Side chain edits in a minibinder against Minwuia phasin

The surface this binder covers on phasin from Minwuia is mostly helical and largely hydrophobic, with methionines, phenylalanines and aliphatic side chains interspersed with polar ones. The binder has 63 residues and meets it with two helices and their connecting loop. Every structure and effect described here comes from a computed prediction of the interface, and nothing has been measured.

Target sequence: MTKTANPFADFGKMMKDMKAPMFDVDAFMTMQQKNFEAMTTANQLAMDSVRAVFERQVQIAQESVEEAQTAIKSAAEGKTKVDVDEQTTQAKAAMEKASANVRELSEMVSKSQNEIFDVLHKRMLDGIEEAKGQFKLN

Starting binder sequence: SIREFLEFEKDYYKTSFENFKKFILSLDDDFNGDIKKVAISLAEPITKPTIEYIDILIDIFDD

Here is the predicted structure of the unmutated complex.
Amino acid sequence: MTKTANPFADFGKMMKDMKAPMFDVDAFMTMQQKNFEAMTTANQLAMDSVRAVFERQVQIAQESVEEAQTAIKSAAEGKTKVDVDEQTTQAKAAMEKASANVRELSEMVSKSQNEIFDVLHKRMLDGIEEAKGQFKLN
Amino acid sequence: SIREFLEFEKDYYKTSFENFKKFILSLDDDFNGDIKKVAISLAEPITKPTIEYIDILIDIFDD
């Protein structure tokens, strides 16, 4: 059985033996735990955003495939003439839909970036104040 | 020392964010081109402010 196996226990004792009574090891470790929790929350928000964008992209791709299959079936049945004006109109509508989809995805990302920034920024400000308090009598 | 602990914590967060970004970027390019862009645009706001925060803590606790 080792007498000293926990390096954090040795660190805390060393700090107290060095006559640093205002340094609160428990408060310092709690501050680090809050840092970890904020980073975990930010990562969860990022992962949720990636999933939401991915699922929307898959849905958009599925819709595009369905539209292409319908067009191919119509051409194979001879119901759709090759008409430059009609094809131009359909191409323009597809481009407008693609632009709207890109805009939607961009807005999802921007919203998520703001949420992530808010979480991290608040923790940063709170954490700095907590650290400054450890150098002053709390 | 407190500096050594904070340097370790900084490296831990940096590695964790880089591993997350690498995982996202390792997905199939044809399937996840826009996802890679999302991962990059989300990783920058997480990584840089976090490193700056820990550096500020190091300055505060520096012996």

Each trial edits the best design so far, called the incumbent, and is compared with it.

Trial 1 puts phenylalanine in place of Asp34, on the binder's second helix, and predicted affinity improves. The aspartate hydrogen bonds to target Gln57, whereas the ring lies against target Leu105, so burying hydrophobic surface seems worth more here than the polar bond. Farther away, binder Ile2 picks up target Met15, and binder Glu9 meets target Phe8 and hydrogen bonds to Gln32. Phe34 is carried forward.

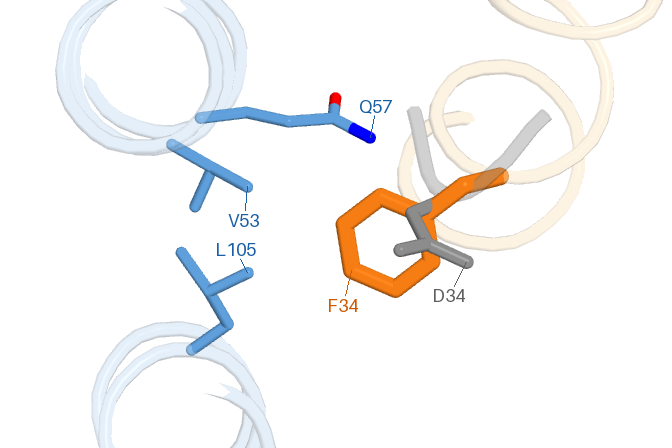
Phenylalanine (new, orange) in place of binder Asp34 (old, gray), with target Val53, Gln57 and Leu105 in blue. These views use one predicted model apiece and draw its polar contacts as dashes; the discussion ignores those that don't recur across predictions.

In trial 2, leucine in place of Phe5 probably leaves binding about as tight, according to the prediction. On the first helix, Phe5 touches target Phe8, Phe11, Phe28 and Gln32. Leucine keeps only Phe11 and Phe28, which suggests that a smaller hydrophobic group covers the essentials. The incumbent stands.

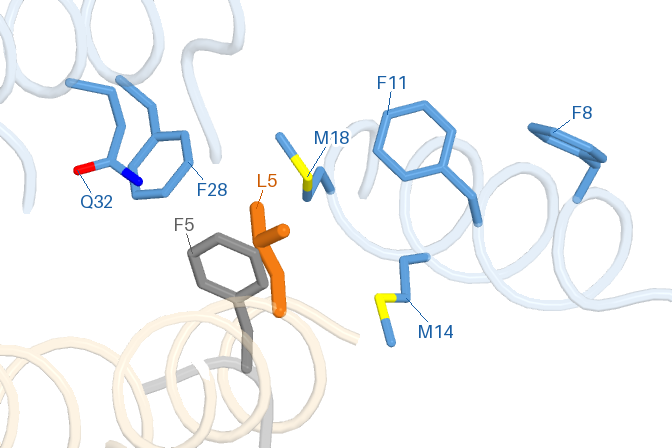
Leucine in place of binder Phe5, near target Phe8, Phe11, Phe28 and Gln32.

Trial 3 assesses isoleucine in place of Phe5 together with tyrosine in place of Leu57, and modelled binding is far weaker than the incumbent's. Beforehand, Phe5 sits among the target's phenylalanines, while Leu57, on the second helix, just grazes target Met31, Asn35, Gly127 and Ala131. The variant cannot be placed reliably, so there are no new contacts to read, and this trial alone cannot divide the blame. Both edits are dropped.

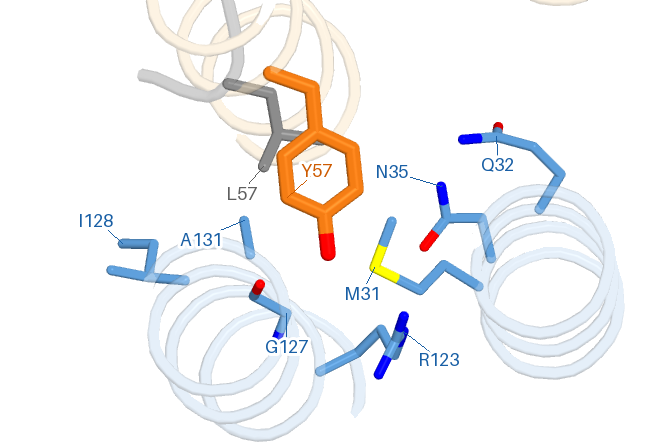
Tyrosine in place of binder Leu57, near target Met31, Asn35, Gly127 and Ala131.

With tyrosine in place of Ile2, the trial 4 binder is expected to underperform the incumbent. At the start of the first helix, isoleucine contacts target Met15, Phe23 and Phe28. Tyrosine lets go of Phe28, and binder Glu9 loses both target Phe8 and its hydrogen bond to Gln32. The larger, more polar side chain may fit this oily patch poorly enough to disturb the helix further along. Ile2 stays.

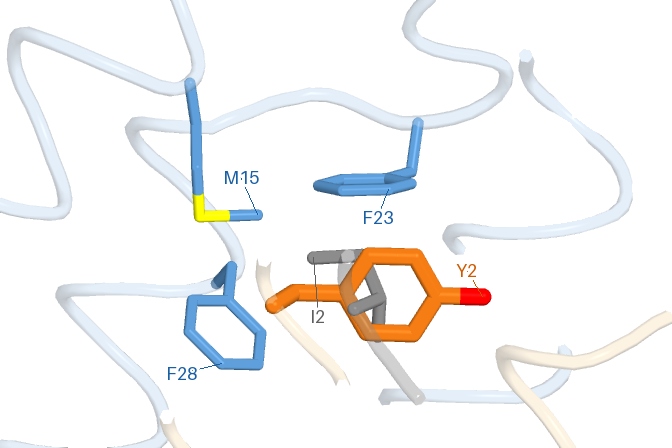
Tyrosine in place of binder Ile2, with target Met15, Phe23 and Phe28.

Trial 5 takes tyrosine in place of Leu57 alone, and predicted affinity falls sharply. Leucine's light contacts again give way to a complex with no dependable arrangement, so this edit is enough to cause a loss like that of trial 3. A plausible reading is that the target backbone around Gly127 and Ala131 leaves too little room for a phenol ring. Leucine is retained.

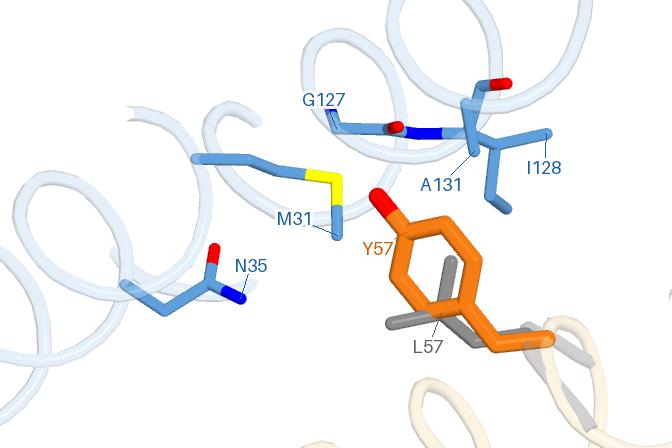
Tyrosine in place of binder Leu57, laid onto the earlier design's pose beside target Met31, Asn35, Gly127 and Ala131.

In trial 6, methionine in place of Pro49 is predicted to leave the binder holding the target much more tightly. Proline, midway along the second helix, reaches only target Phe117, while methionine extends to Leu120 and His121 as well. Its flexible chain probably fills this surface better, and it restores a backbone NH that may steady the helix. Binder Leu42 and Ile46 lose target Ser49 and Asn43 respectively, evidently an affordable price. Met49 joins Phe34 in the incumbent.

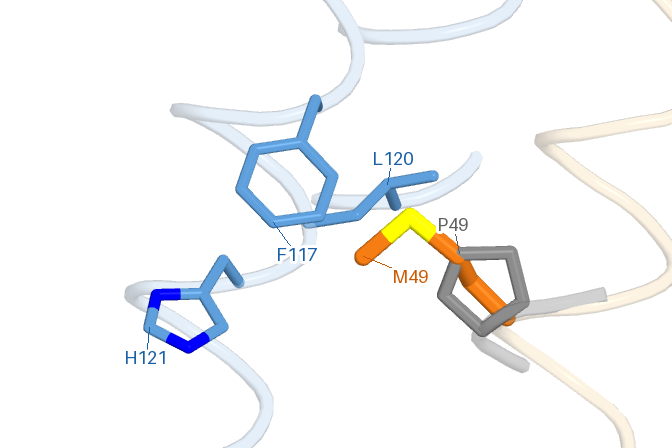
Methionine in place of binder Pro49, with target Phe117, Leu120 and His121.

The trial 7 variant has tryptophan in place of Val38, and its computed binding is far weaker than the incumbent's. Either side chain contacts target Val109 from the second helix, so the extra bulk finds no new partner. Binder Ile35 gains target Gln57, but binder Leu42 loses target Ser112 and binder Glu52 loses target Met124. The indole may be wedging a close-fitting region apart. Val38 stays.

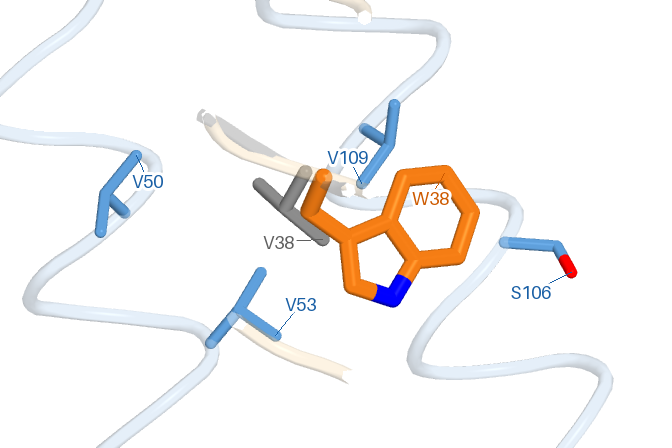
Tryptophan in place of binder Val38, with target Val50, Val53, Ser106 and Val109.

With methionine in place of Tyr12, the trial 8 binder is expected to track the incumbent closely. Tyrosine, on the first helix, rests against target Phe8, and methionine makes no lasting target contact. Binder Glu52 again leaves target Met124, so neither contact appears to contribute much. The edit is not kept.

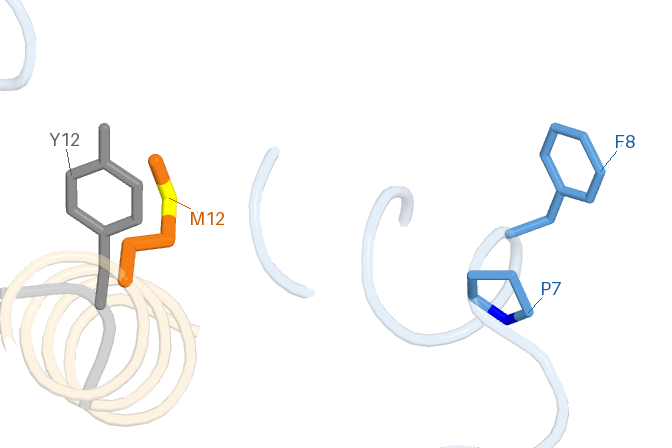
Methionine in place of binder Tyr12, with target Pro7 and Phe8.

Trial 9 combines histidine in place of Glu9 with phenylalanine in place of Leu57, and predicted affinity is severely compromised. On the first helix, histidine gives up the glutamate's contact with target Phe8 and its hydrogen bond to Gln32. Phe57 leans on target Met15 and Met31, where leucine only brushed the surface. Binder Ile46 trades target Met39 for Asn43, and binder Ile60 loses target Ala131. Either the missing bond or the added bulk could be responsible, and neither edit is kept.

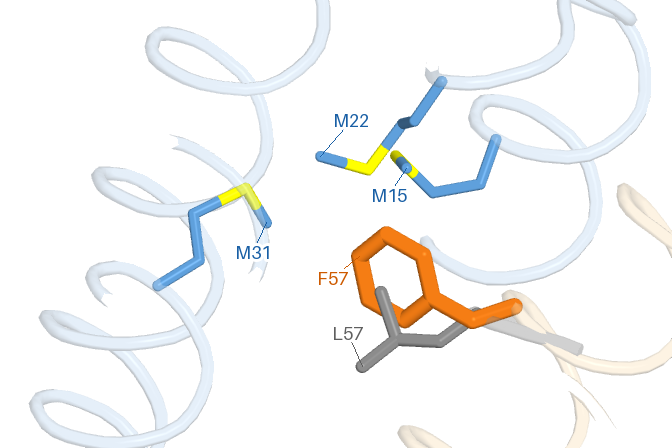
Phenylalanine in place of binder Leu57, with the old binder laid onto the new pose near target Met15, Met22 and Met31.

In trial 10, leucine in place of Ile35 leaves modelled binding about as tight as before. Both isomers sit against target Val53 and Phe54 from early in the second helix, so this patch seems indifferent to where the side chain branches. The incumbent keeps isoleucine.

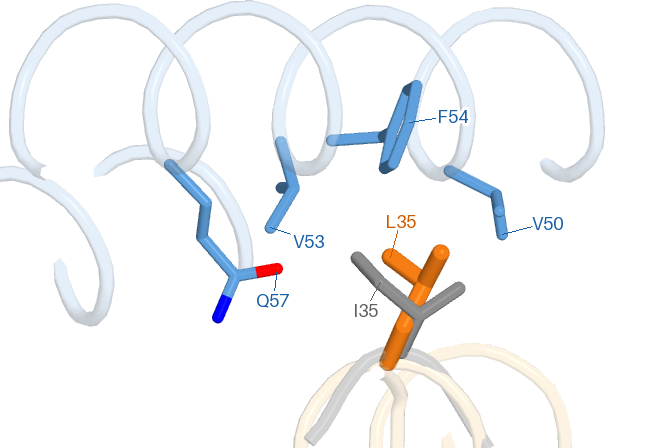
Leucine in place of binder Ile35, with target Val50, Val53, Phe54 and Gln57.

Trial 11 examines arginine in place of Phe61, and predicted binding is on par with the incumbent's. Near the end of the second helix, the ring contacts target Phe28, Met31, Ala131 and Gln134. Arginine instead lies against target Phe135, which binder Ile2 now also reaches. The contacts do not really explain why surrendering so much packing costs so little. The edit is set aside.

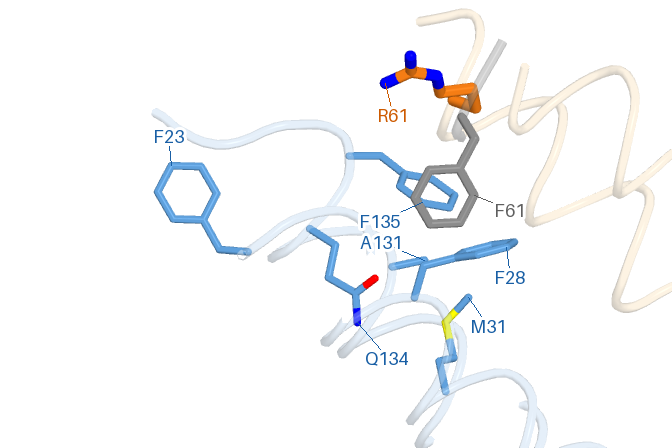
Arginine in place of binder Phe61, near target Phe28, Met31, Ala131, Gln134 and Phe135.

With lysine in place of Glu9 and leucine in place of Ala39, the trial 12 binder is expected to fall far short of the incumbent. Lysine reverses the charge and loses target Phe8 and the bond to Gln32. On the second helix, leucine presses against target Val50, which alanine scarcely reaches. The whole binder shifts, with its Phe5 leaving target Gln32 and its Tyr13 leaving target Met39. Either edit might drive that movement, and both are dropped.

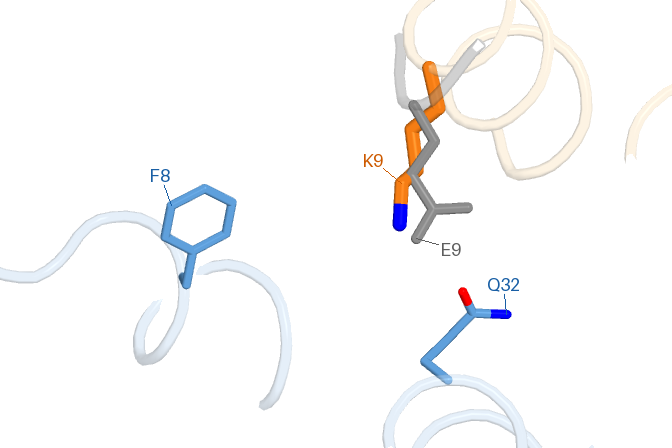
Lysine in place of binder Glu9, with target Phe8 and Gln32.

Trial 13 isolates phenylalanine in place of Leu57, and predicted affinity declines. The ring engages target Met31, Gly127 and Ala131 more fully than leucine does, but binder Ile60 loses target Ala131 and binder Phe61 loses target Met31. It appears to gain contact by displacing its neighbours. The loss is smaller than in trial 9, suggesting that His9 adds harm of its own there. Leu57 stays.

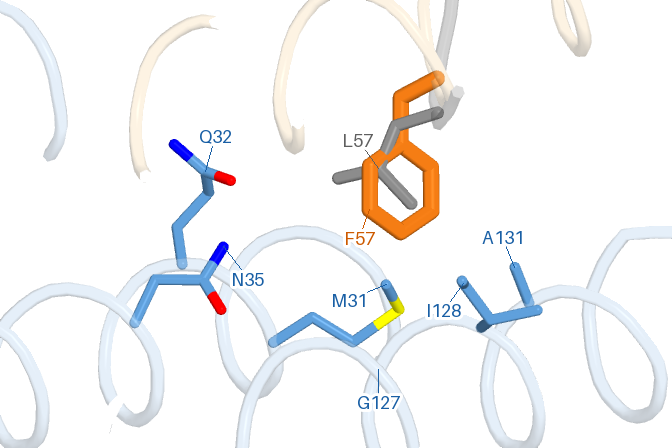
Phenylalanine in place of binder Leu57, near target Met31, Asn35, Gly127 and Ala131.

In trial 14, tyrosine in place of Leu57, now alongside Met49, is predicted to leave binding much looser. This time the variant can be placed, and of leucine's target neighbours the tyrosine holds only Met31. Binder Ile46 and Thr50 both come away from target Met39. That fits the crowding interpretation, and the hydroxyl may be why tyrosine fares worse than phenylalanine. The incumbent is unchanged.

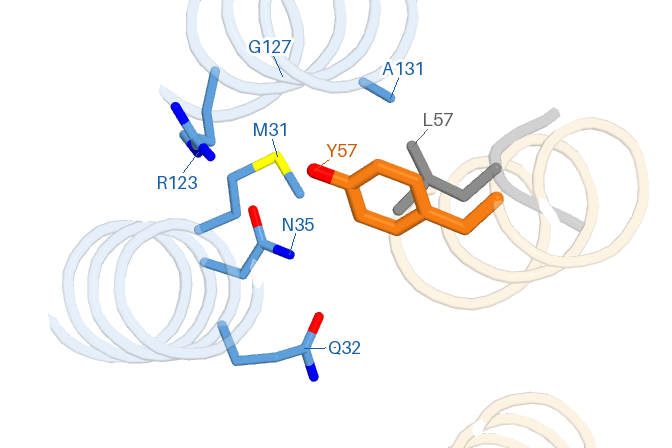
Tyrosine in place of binder Leu57, near target Met31, Gln32, Asn35, Gly127 and Ala131.

The trial 15 variant carries isoleucine in place of Ala39, and its computed binding roughly matches the incumbent's. A glancing touch on target Val50 becomes proper packing without evident benefit, so alanine stays. Tolerance of a larger residue here points toward Lys9 as the problem in trial 12, although isoleucine is an imperfect stand-in for leucine.

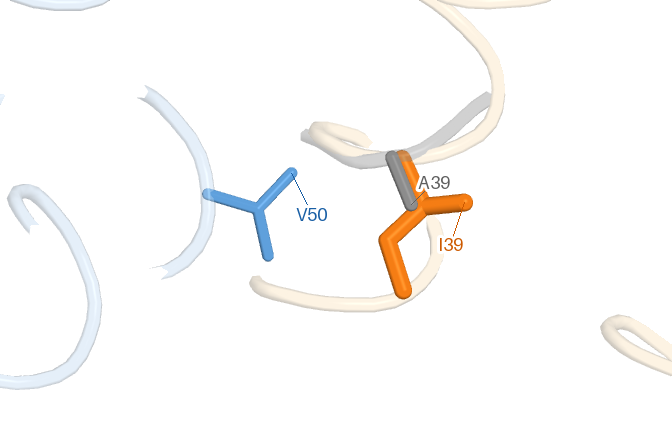
Isoleucine in place of binder Ala39, with target Val50.

With leucine in place of Tyr13 and phenylalanine in place of Tyr53, the trial 16 binder is expected to trail the incumbent by a wide margin. Tyr13, on the first helix, covers target Met39. Tyr53, on the second, hydrogen bonds to target Asn35 and lies against Met124, Gly127 and Ile128. Phenylalanine cannot make that bond and leucine has less reach, but the variant yields no trustworthy pose and the effects cannot be separated. Both tyrosines remain.

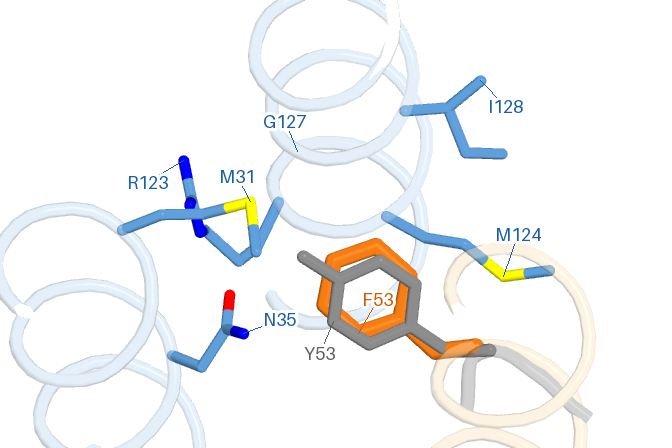
Phenylalanine in place of binder Tyr53, laid onto the earlier design's pose near target Asn35, Met124, Gly127 and Ile128.

Trial 17 pairs phenylalanine in place of Ile2 with leucine in place of Phe5, and predicted affinity is essentially unaltered. Phe2 exchanges target Met15 and Phe23 for Val25 while holding Phe28, and Leu5 keeps only Phe28. Set beside trial 4, this hints that a ring is acceptable at binder position 2 if it stays on target Phe28. Neither edit is adopted.

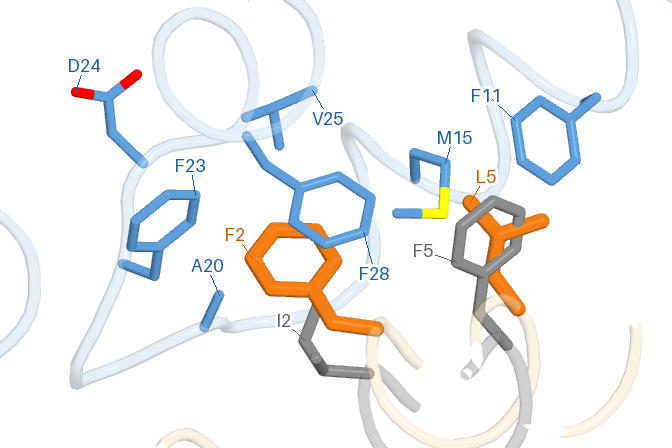
Phenylalanine in place of binder Ile2 and leucine in place of binder Phe5, near target Phe11, Met15, Phe23, Val25 and Phe28.

In trial 18, leucine in place of Pro45 and tyrosine in place of Phe61 are predicted to leave the binder gripping more tightly. Pro45, on the second helix, has no consistent target partner, whereas leucine reaches target Gln113 and Ile116 and generally suits a helix better. Tyr61 keeps the old ring's contacts, adds target Phe23 and Phe135, and hydrogen bonds to Gln134. Binder Ser41 also gains a hydrogen bond to target Gln113, and binder Ile46 regains target Asn43. Both edits look useful, though neither is tested alone, and they are carried forward together.

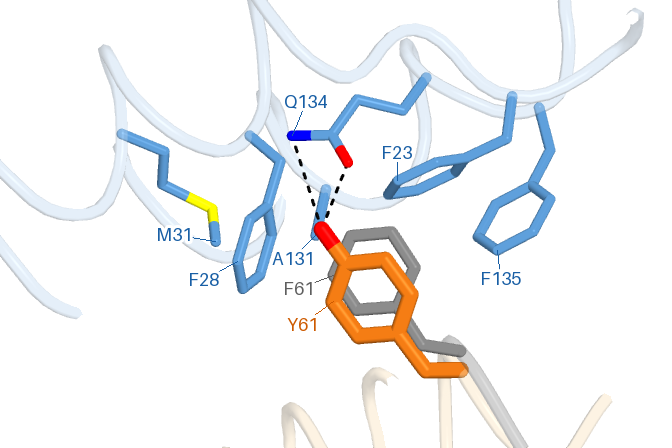
Tyrosine in place of binder Phe61, with target Phe23, Phe28, Met31, Ala131, Gln134 and Phe135.

The best design overall comes from trial 18. It differs from the start by Phe34, Leu45, Met49 and Tyr61, has a confidently modelled interface, and is predicted to bind far better than the starting binder.

Final binder sequence: SIREFLEFEKDYYKTSFENFKKFILSLDDDFNGFIKKVAISLAELITKMTIEYIDILIDIYDD

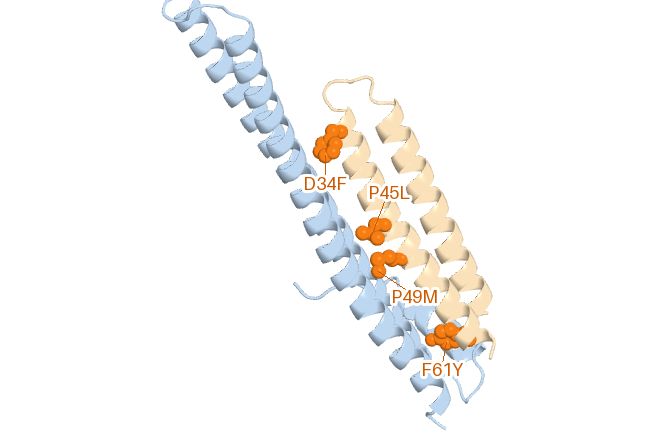
The whole final complex, with the target pale blue, the binder pale orange and side chains that differ from the start as orange spheres.

What the predictions favor against this phasin is a long hydrophobic face on the binder's second helix. That means phenylalanine at 34 against target Val53 and Leu105, aliphatic residues at 35, 38, 42 and 46, and above all methionine at 49 against target Phe117, Leu120 and His121. Leucine at 45 and tyrosine at 61 are favored as a pair. On the first helix, positions 2 and 5 suit hydrophobic side chains that stay on target Phe28. The favored design also keeps binder Tyr13 on target Met39, along with hydrogen bonds from binder Glu9, Ser41, Tyr53 and Tyr61 to target Gln32, Gln113, Asn35 and Gln134 respectively, although no trial isolates their worth.

Binder positions 12, 35 and 39 tolerate the single edits tried without gaining from them. The predictions disfavor aromatic rings at 57, tryptophan at 38 and tyrosine at 2, and they counsel caution about replacing Glu9, or Tyr13 and Tyr53 together. Larger side chains tend to pay off where they reach additional target surface without crowding their neighbours off it.